The target is the E3 ubiquitin-protein ligase RKP of Arabidopsis thaliana.

Target sequence: KLHGDLDVSVSQREGISVVHHGVGPPIVGLEEFSICGDIRIVKPPLVLESLALFSSARANACIWKGKWMYEVALETSGIQQLGWATLACPFTDQKGVGDADDSYAFDGRRVSKWNKEAEPYGQSWVAGDVIGCCIDLNCDEIYFYRNGVSLGAAFTGIRKLGPGFGYYPAISLSQGERCELNFGAYPF

Starting nanobody, numbered sequentially along the chain: QVQLQESGGGLVQAGGSLRLSCTTSGFDFKHYAMSWFRQAPGEEREFVGAISWSGGETYYADSVKGRFTISRDNAKNTFYLQMNSLKTEDTAVYYCAADRDYEYTSPSEYDYWGQGTQVTVSS

A model of the two together, with the target as the first chain:
């Protein structure tokens, strides 16, 4: 769920426009024109599946200030890289969210956080888990939740790019991986 | 473009040693599980061993356990097979393979393959 300067607690989160602290439509969705690889919406509202060996996508909204959260409900439990990326972050058939220094990801299959390199972080995930992906640009931190329970701060001192540039919700999926994105269209 | 290239094969007497290398390019090596397979004439490709993406776990077929050692060097994008105490039964073409997701024993699961290098063990 993407919010301006709202607290990321589940009871306080609502889907909102990012007009004051970001750029995007009133209801956030996927930016289909910028997909790398082959991602298909296999079930509305936003159940996604990667058809290529490795695929990446961004939401169509970003923020540069405040606190934001979105959720990913896992339908499969393999390698996915969930997190945040700038518009300029290069996605290729080999590189996705967390592989360049202007992107940050959690990967619960390999129990690692990614920002160019991997470090141990979090817990292993299973199908049916809901992963909360949170960014706090007031404190320059990124954290993740698993089924409503904090996994702790994953990244601190995250890179700032200046006025007019921001971080997008972003995911990468290995072949056959499926998930459902919730950018705030329904309660967390 | 993805490339995997094996080297280090050759002719060796039984009881000897060889070290195979698999040099890779065109993919982000540190993300990939890597495996060795081998194929003798008239047989299907057989799993030899695998190493996890991080290098923290290694797996070996029973027929080579204790004699073969797998390692990787992510700085050089290179994957190795040290073969000791070689037997005539080890004669085969050896292939390296890569998969982002898992260390599989089935060849059909792997995304990328090398061209193979011949190992011949004489008695």
């Amino acid at each position: 769920k993407l919010h301006g300067d709202l607290d990321v607690s589940v009871s306080q989160r609502e889907g909102i426009s990012v007009v004051h602290h970001g750029v995007g439509p009133p209801i956030v969705g996927l930016e289909e024109f910028s997909i790398c690889g082959d991602i298909r919406i296999v079930k509305p509202p936003l159940v996604l599946e990667s058809l290529a060996l490795f695929s990446s996508a961004r939401a169509n909204a970003c923020i540069w200030k405040g606190k934001w959260m979105y959720e990913v409900a896992l339908e499969t439990s393999g390698i996915q890289q969930l997190g945040w990326a700038t518009l300029a972050c290069p996605f290729t058939d080999q590189k996705g969210v967390g592989d360049a220094d202007d992107s940050y990801a959690f990967d619960g299959r390999r129990v690692s956080k990614w920002n160019k390199e991997a470090e141990p972080y979090g817990q292993s995930w299973v199908a049916g888990d809901v992963i909360g992906c949170c960014i706090d640009l007031n404190c320059d931190e990124i954290y993740f939740y698993r089924n409503g329970v904090s996994l702790g701060a994953a990244f601190t001192g995250i890179r700032k790019l200046g006025p007019g540039f921001g971080y997008y919700p972003a995911i990468s999926l290995s072949q056959g991986e499926r998930c459902e994105l919730n950018f705030g269209a329904y309660p967390f | 473009q993805v490339q995997l290239q094996e080297s280090g094969g050759g002719l060796v007497q039984a009881g000897g040693s060889l070290r195979l290398s698999c040099t890779t390019s065109g993919f982000d090596f540190k993300h990939y599980a890597m495996s060795w397979f081998r194929q003798a004439p008239g047989e299907e490709r057989e799993f030899v061993g695998a190493i996890s993406w991080s290098g923290g776990e290694t797996y070996y077929a029973d027929s080579v356990k204790g004699r073969f050692t797998i390692s990787r060097d992510n700085a050089k994008n290179t994957f190795y097979l040290q073969m000791n105490s070689l037997k005539t039964e080890d004669t085969a073409v050896y292939y390296c393979a890569a998969d982002r997701d898992y260390e599989y024993t089935s060849p059909s699961e792997y995304d990328y393959w090398g061209q193979g290098t011949q190992v011949t063990v004489s008695s």

All structures and binding outcomes here are computed, and none has been tested by experiment.

## Candidate 1: positions 101 and 102

Mutating D to G at position 101 and Y to W at position 102, both in CDR3, leaves predicted binding about the same. W102 still lies against target R109 but lacks the hydrogen bond that tyrosine makes to it, while G101 only grazes target I79 and R110. That bond therefore seems dispensable, unless the glycine offsets its loss. The starting nanobody remains the baseline.

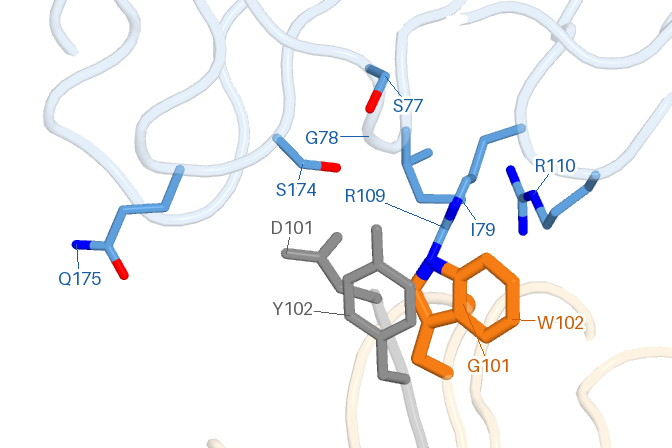
D to G at position 101 and Y to W at position 102, with old side chains gray, new ones orange and target residues, including I79, R109 and R110, blue. Only one of the repeated predictions is pictured each time, with dashes for its possible hydrogen bonds; only those that persist from model to model count as bonds in the text.

## Candidate 2: positions 32, 53 and 101

Together, Y to H at position 32 (CDR1), W to R at position 53 (CDR2) and D to I at position 101 are predicted to weaken binding greatly. In the baseline, Y32 hydrogen-bonds to target Q94, and W53 rests on target R110, W114 and A118. An arginine beside R110 could be repelled, but the candidate has no reliable pose to confirm this, and it is discarded.

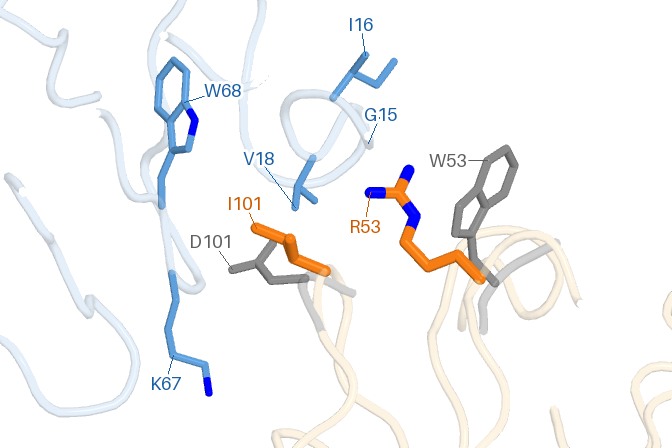
D to I at position 101 and W to R at position 53, with the old binder overlaid on the new pose near target I16, V18 and W68.

## Candidate 3: positions 30, 31 and 111

The combination of K to N at position 30 and H to D at position 31 in CDR1 with D to Y at position 111 in CDR3 is computed to be highly unfavorable. The original H31 hydrogen-bonds to target D99 and R110 and leans on W114. Placing a carboxylate next to D99 is a plausible cause, although the new pose is uncertain and no mutation is isolated. The baseline stands.

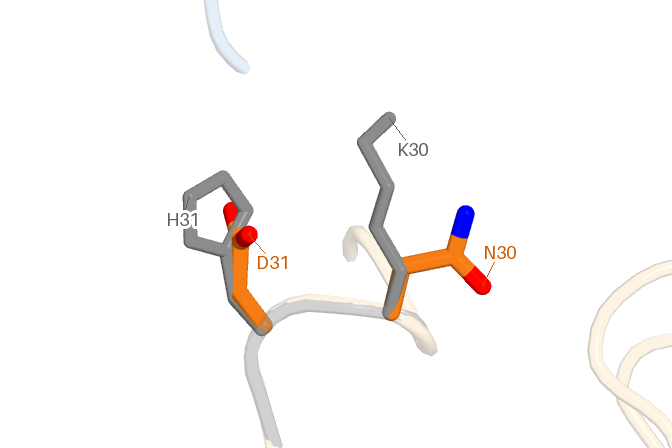
H to D at position 31 and K to N at position 30, with the old binder overlaid on the new pose and no target residue close enough to draw.

## Candidate 4: positions 101, 102 and 111

The predicted effect of D to G at position 101, Y to L at position 102 and D to R at position 111 is neutral. L102 trades the hydrogen bond to target R109 for packing against both I79 and R109, and R111 keeps the contact with target L53. Elsewhere, binder R100 gains a salt bridge to target D99, while binder Y112 loses its hydrogen bond to target Q94. These changes may cancel out, and the mutations are not kept.

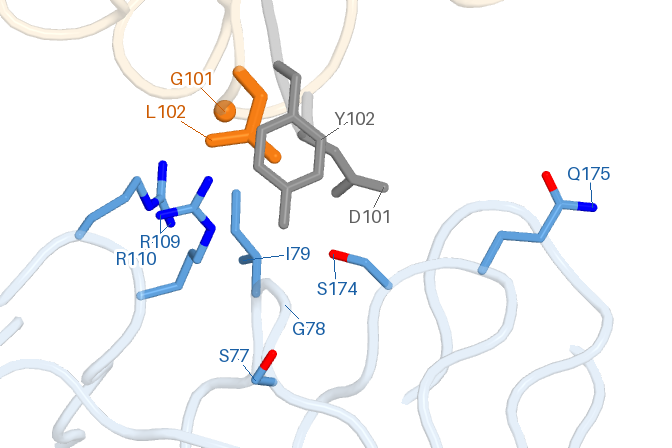
D to G at position 101 and Y to L at position 102, beside target I79, R109 and R110.

## Candidate 5: positions 34, 98, 101 and 102

Combining M to F at position 34 (CDR1) and A to T at position 98 (CDR3) with D to G at position 101 and Y to L at position 102 is predicted to strengthen binding. L102 again reaches target I79, and binder R100 again pairs with target D99, as in the neutral candidate 4. Neither F34 nor T98 steadily touches the target, so the contacts do not explain the gain. This candidate becomes the baseline.

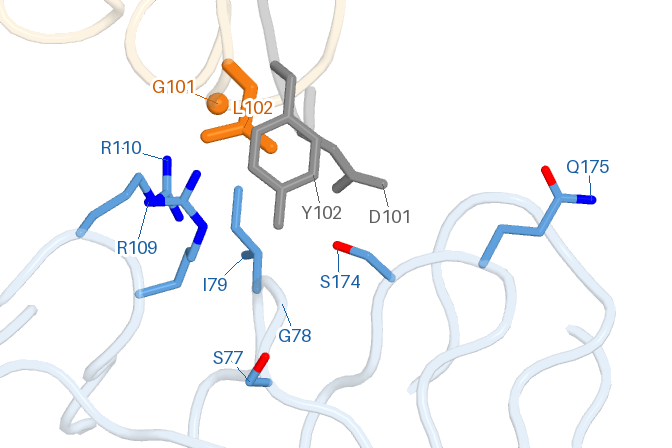
Y to L at position 102 and D to G at position 101, with target I79, R109 and R110 nearby.

## Candidate 6: positions 100, 111 and 112

Three CDR3 mutations, R to M at position 100, D to H at position 111 and Y to D at position 112, have a strongly negative predicted effect. In the baseline, R100 lies against target F54, hydrogen-bonds to Q81 and the Q94 backbone, and forms the salt bridge with D99. Methionine cannot reproduce this polar network, and aspartate is probably a poor substitute for Y112 against the hydrophobic target L53. No dependable pose emerges, and the baseline is retained.

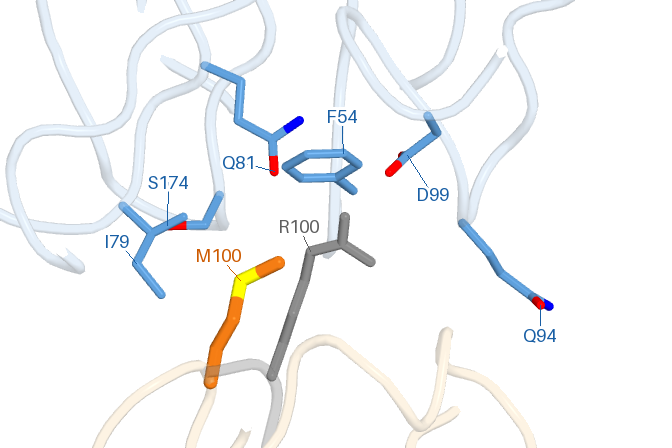
R to M at position 100, among target F54, Q81, Q94 and D99.

## Candidate 7: positions 31, 53 and 100

Changing H to E at position 31, W to S at position 53 and R to K at position 100 is predicted to weaken binding severely. The binder can no longer be placed with confidence. Glutamate may repel target D99, serine offers little surface to target W114, and lysine keeps the charge of arginine with fewer hydrogen-bonding options. Any of these could contribute, and none is carried forward.

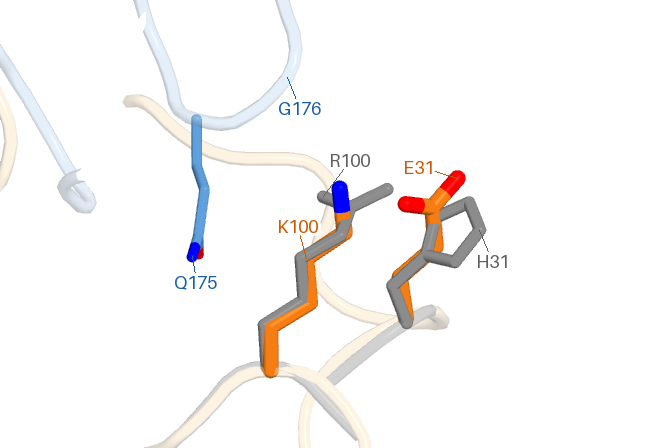
R to K at position 100 and H to E at position 31, with the old binder overlaid on the new pose near target Q175 and G176.

## Candidate 8: positions 59, 98, 102 and 103

The mutations Y to D at position 59 (CDR2), T back to A at position 98, L to I at position 102 and E to Y at position 103 (CDR3) are computed to be highly favorable. Of these, only I102 steadily touches the target, keeping R109 but losing I79. In CDR1, D28 gains packing against target K95, and Y32 takes over from F27 against target Q94. These shifts may reflect a reseating of the loops, but they do not clearly explain so large a gain. All four mutations enter the baseline.

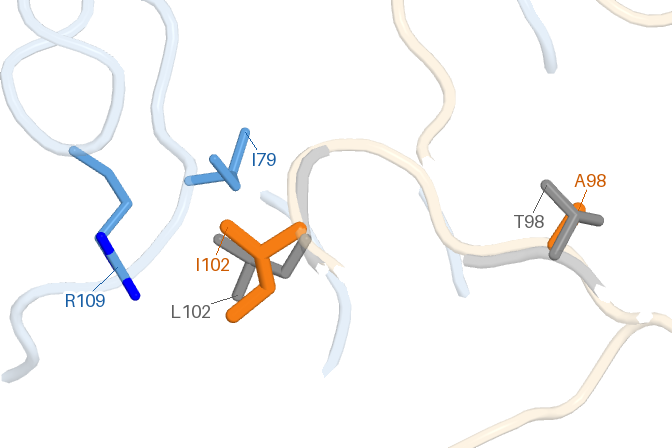
L to I at position 102 and T to A at position 98, shown with target I79 and R109.

## Candidate 9: positions 26 and 53

For G to N at position 26 (CDR1) with W to I at position 53, the predicted effect is strongly negative. N26, like glycine, only brushes target Q94, and I53 still meets target R110, W114 and A118. However, binder H31 loses a hydrogen bond to target R110 and binder D28 loses packing against target Q94 and K95, even as binder K30 gains a salt bridge to target D99. The smaller isoleucine or the loss of a flexible glycine could be displacing CDR1. Both mutations are dropped.

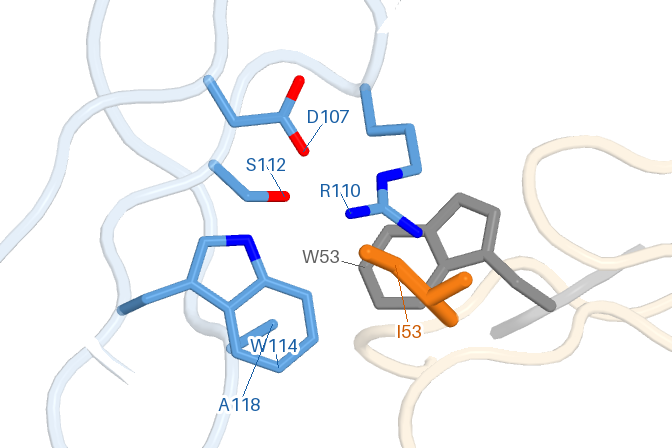
W to I at position 53, facing target R110, W114 and A118.

## Candidate 10: positions 31 and 101

Mutating H to W at position 31 and G to A at position 101 is computed to be very unfavorable. Tryptophan may be too bulky for the site that histidine occupies among target D99, R110 and W114, and alanine may restrict the CDR3 backbone. Without a trustworthy pose, both ideas remain conjecture. The baseline is unchanged.

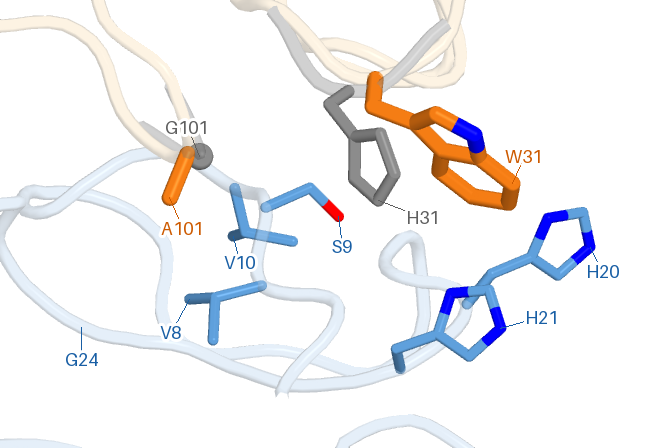
H to W at position 31 and G to A at position 101, with the old binder overlaid on the new pose near target V8, V10, H20 and H21.

## Candidate 11: positions 102, 108 and 109

In CDR3, I back to L at position 102, S to D at position 108 and E to R at position 109 have a positive predicted effect. L102 recovers the hydrophobic contact with target I79 while staying against target R109. The binder's own D108 and R109 make no lasting contact with the target. Leucine's reach may help, but candidate 8 improves while losing the same contact, so the credit remains open. This is the new baseline.

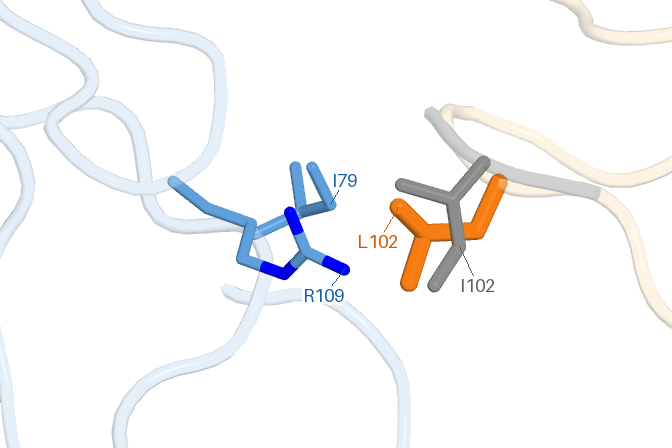
I to L at position 102, next to target I79 and R109.

## Candidate 12: position 28

The single CDR1 mutation D to W at position 28 is predicted to weaken binding. Tryptophan keeps the backbone hydrogen bond to target Q94 and spreads over Q94, K95 and D99, but gives up the salt bridge with K95. Neither the added packing nor a new salt bridge from binder K30 to target E117 appears to compensate, which suggests that a negative charge suits this site. D28 is retained.

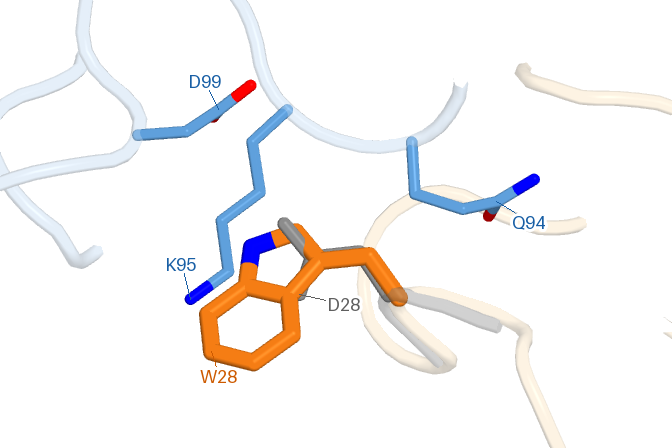
D to W at position 28, beside target Q94, K95 and D99.

## Candidate 13: position 31

On its own, H to Q at position 31 is computed to be strongly unfavorable. Glutamine preserves the hydrogen bonds to target D99 and R110 and the contact with W114, losing only the packing against D99. So small a change hardly accounts for the penalty, and the flat imidazole ring may fit in a way that a flexible amide cannot. H31 stays in the baseline.

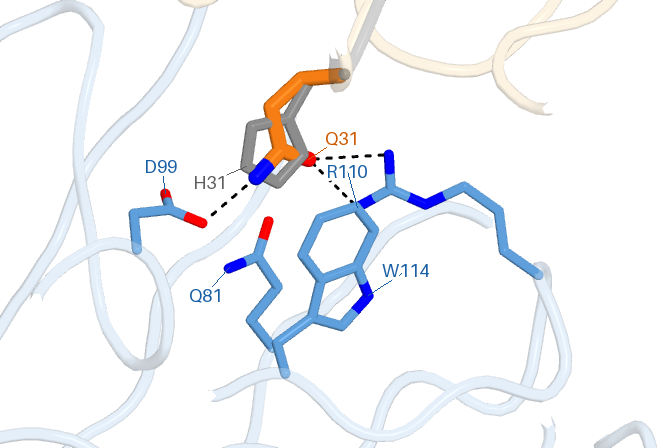
H to Q at position 31, among target Q81, D99, R110 and W114.

## Candidate 14: positions 59, 103 and 109

Three reversions, D to Y at position 59, Y to E at position 103 and R to E at position 109, leave predicted binding essentially unchanged. None of these binder positions steadily contacts the target in either form. The gains of candidates 8 and 11 thus probably arise from their other mutations. The baseline is kept.

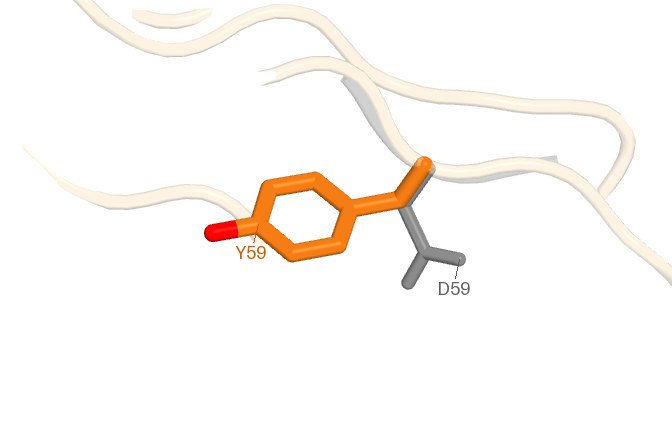
D to Y at position 59, with no target residue close enough to draw.

## What the predictions favor

The best design is candidate 11, which is predicted to bind far better than the start and has a confidently modelled interface. It differs from the start by F34, D59, G101, L102, Y103, D108 and R109.

Final sequence: QVQLQESGGGLVQAGGSLRLSCTTSGFDFKHYAFSWFRQAPGEEREFVGAISWSGGETDYADSVKGRFTISRDNAKNTFYLQMNSLKTEDTAVYYCAADRGLYYTSPDRYDYWGQGTQVTVSS

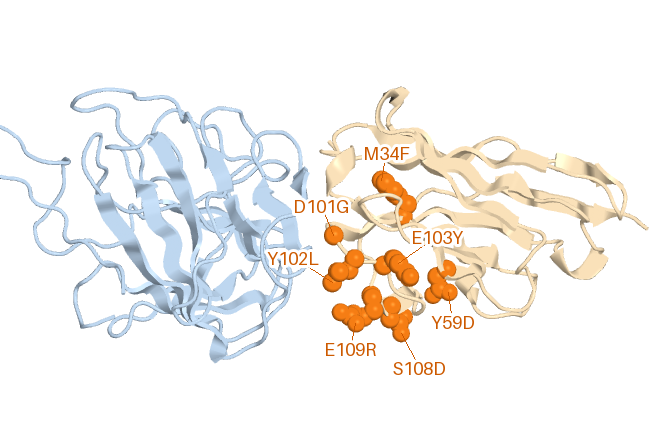
The final complex, with the target pale blue, the binder pale orange and side chains that differ from the start as orange spheres.

The predictions favor an interface built on binder H31, W53 and R100. Histidine at position 31 bridges target D99 and R110, and even glutamine replaces it poorly. A large aromatic at position 53 covers target R110, W114 and A118, while arginine at position 100 links target F54, Q81, Q94 and D99, although both preferences rest on combined mutations. Around this core, the models favor an acidic residue at position 28 facing target K95, and retain binder Y32 against target Q94 and binder Y112 against target L53.

Position 102 tolerates several bulky side chains against target R109, with leucine also reaching I79, and every improved design has glycine at position 101. Binder positions 59, 103 and 109 appear to matter little. The changes to avoid are replacing H31, exchanging the charge of D28 for bulk and, less certainly, shrinking or charging W53 or removing the guanidinium group of R100.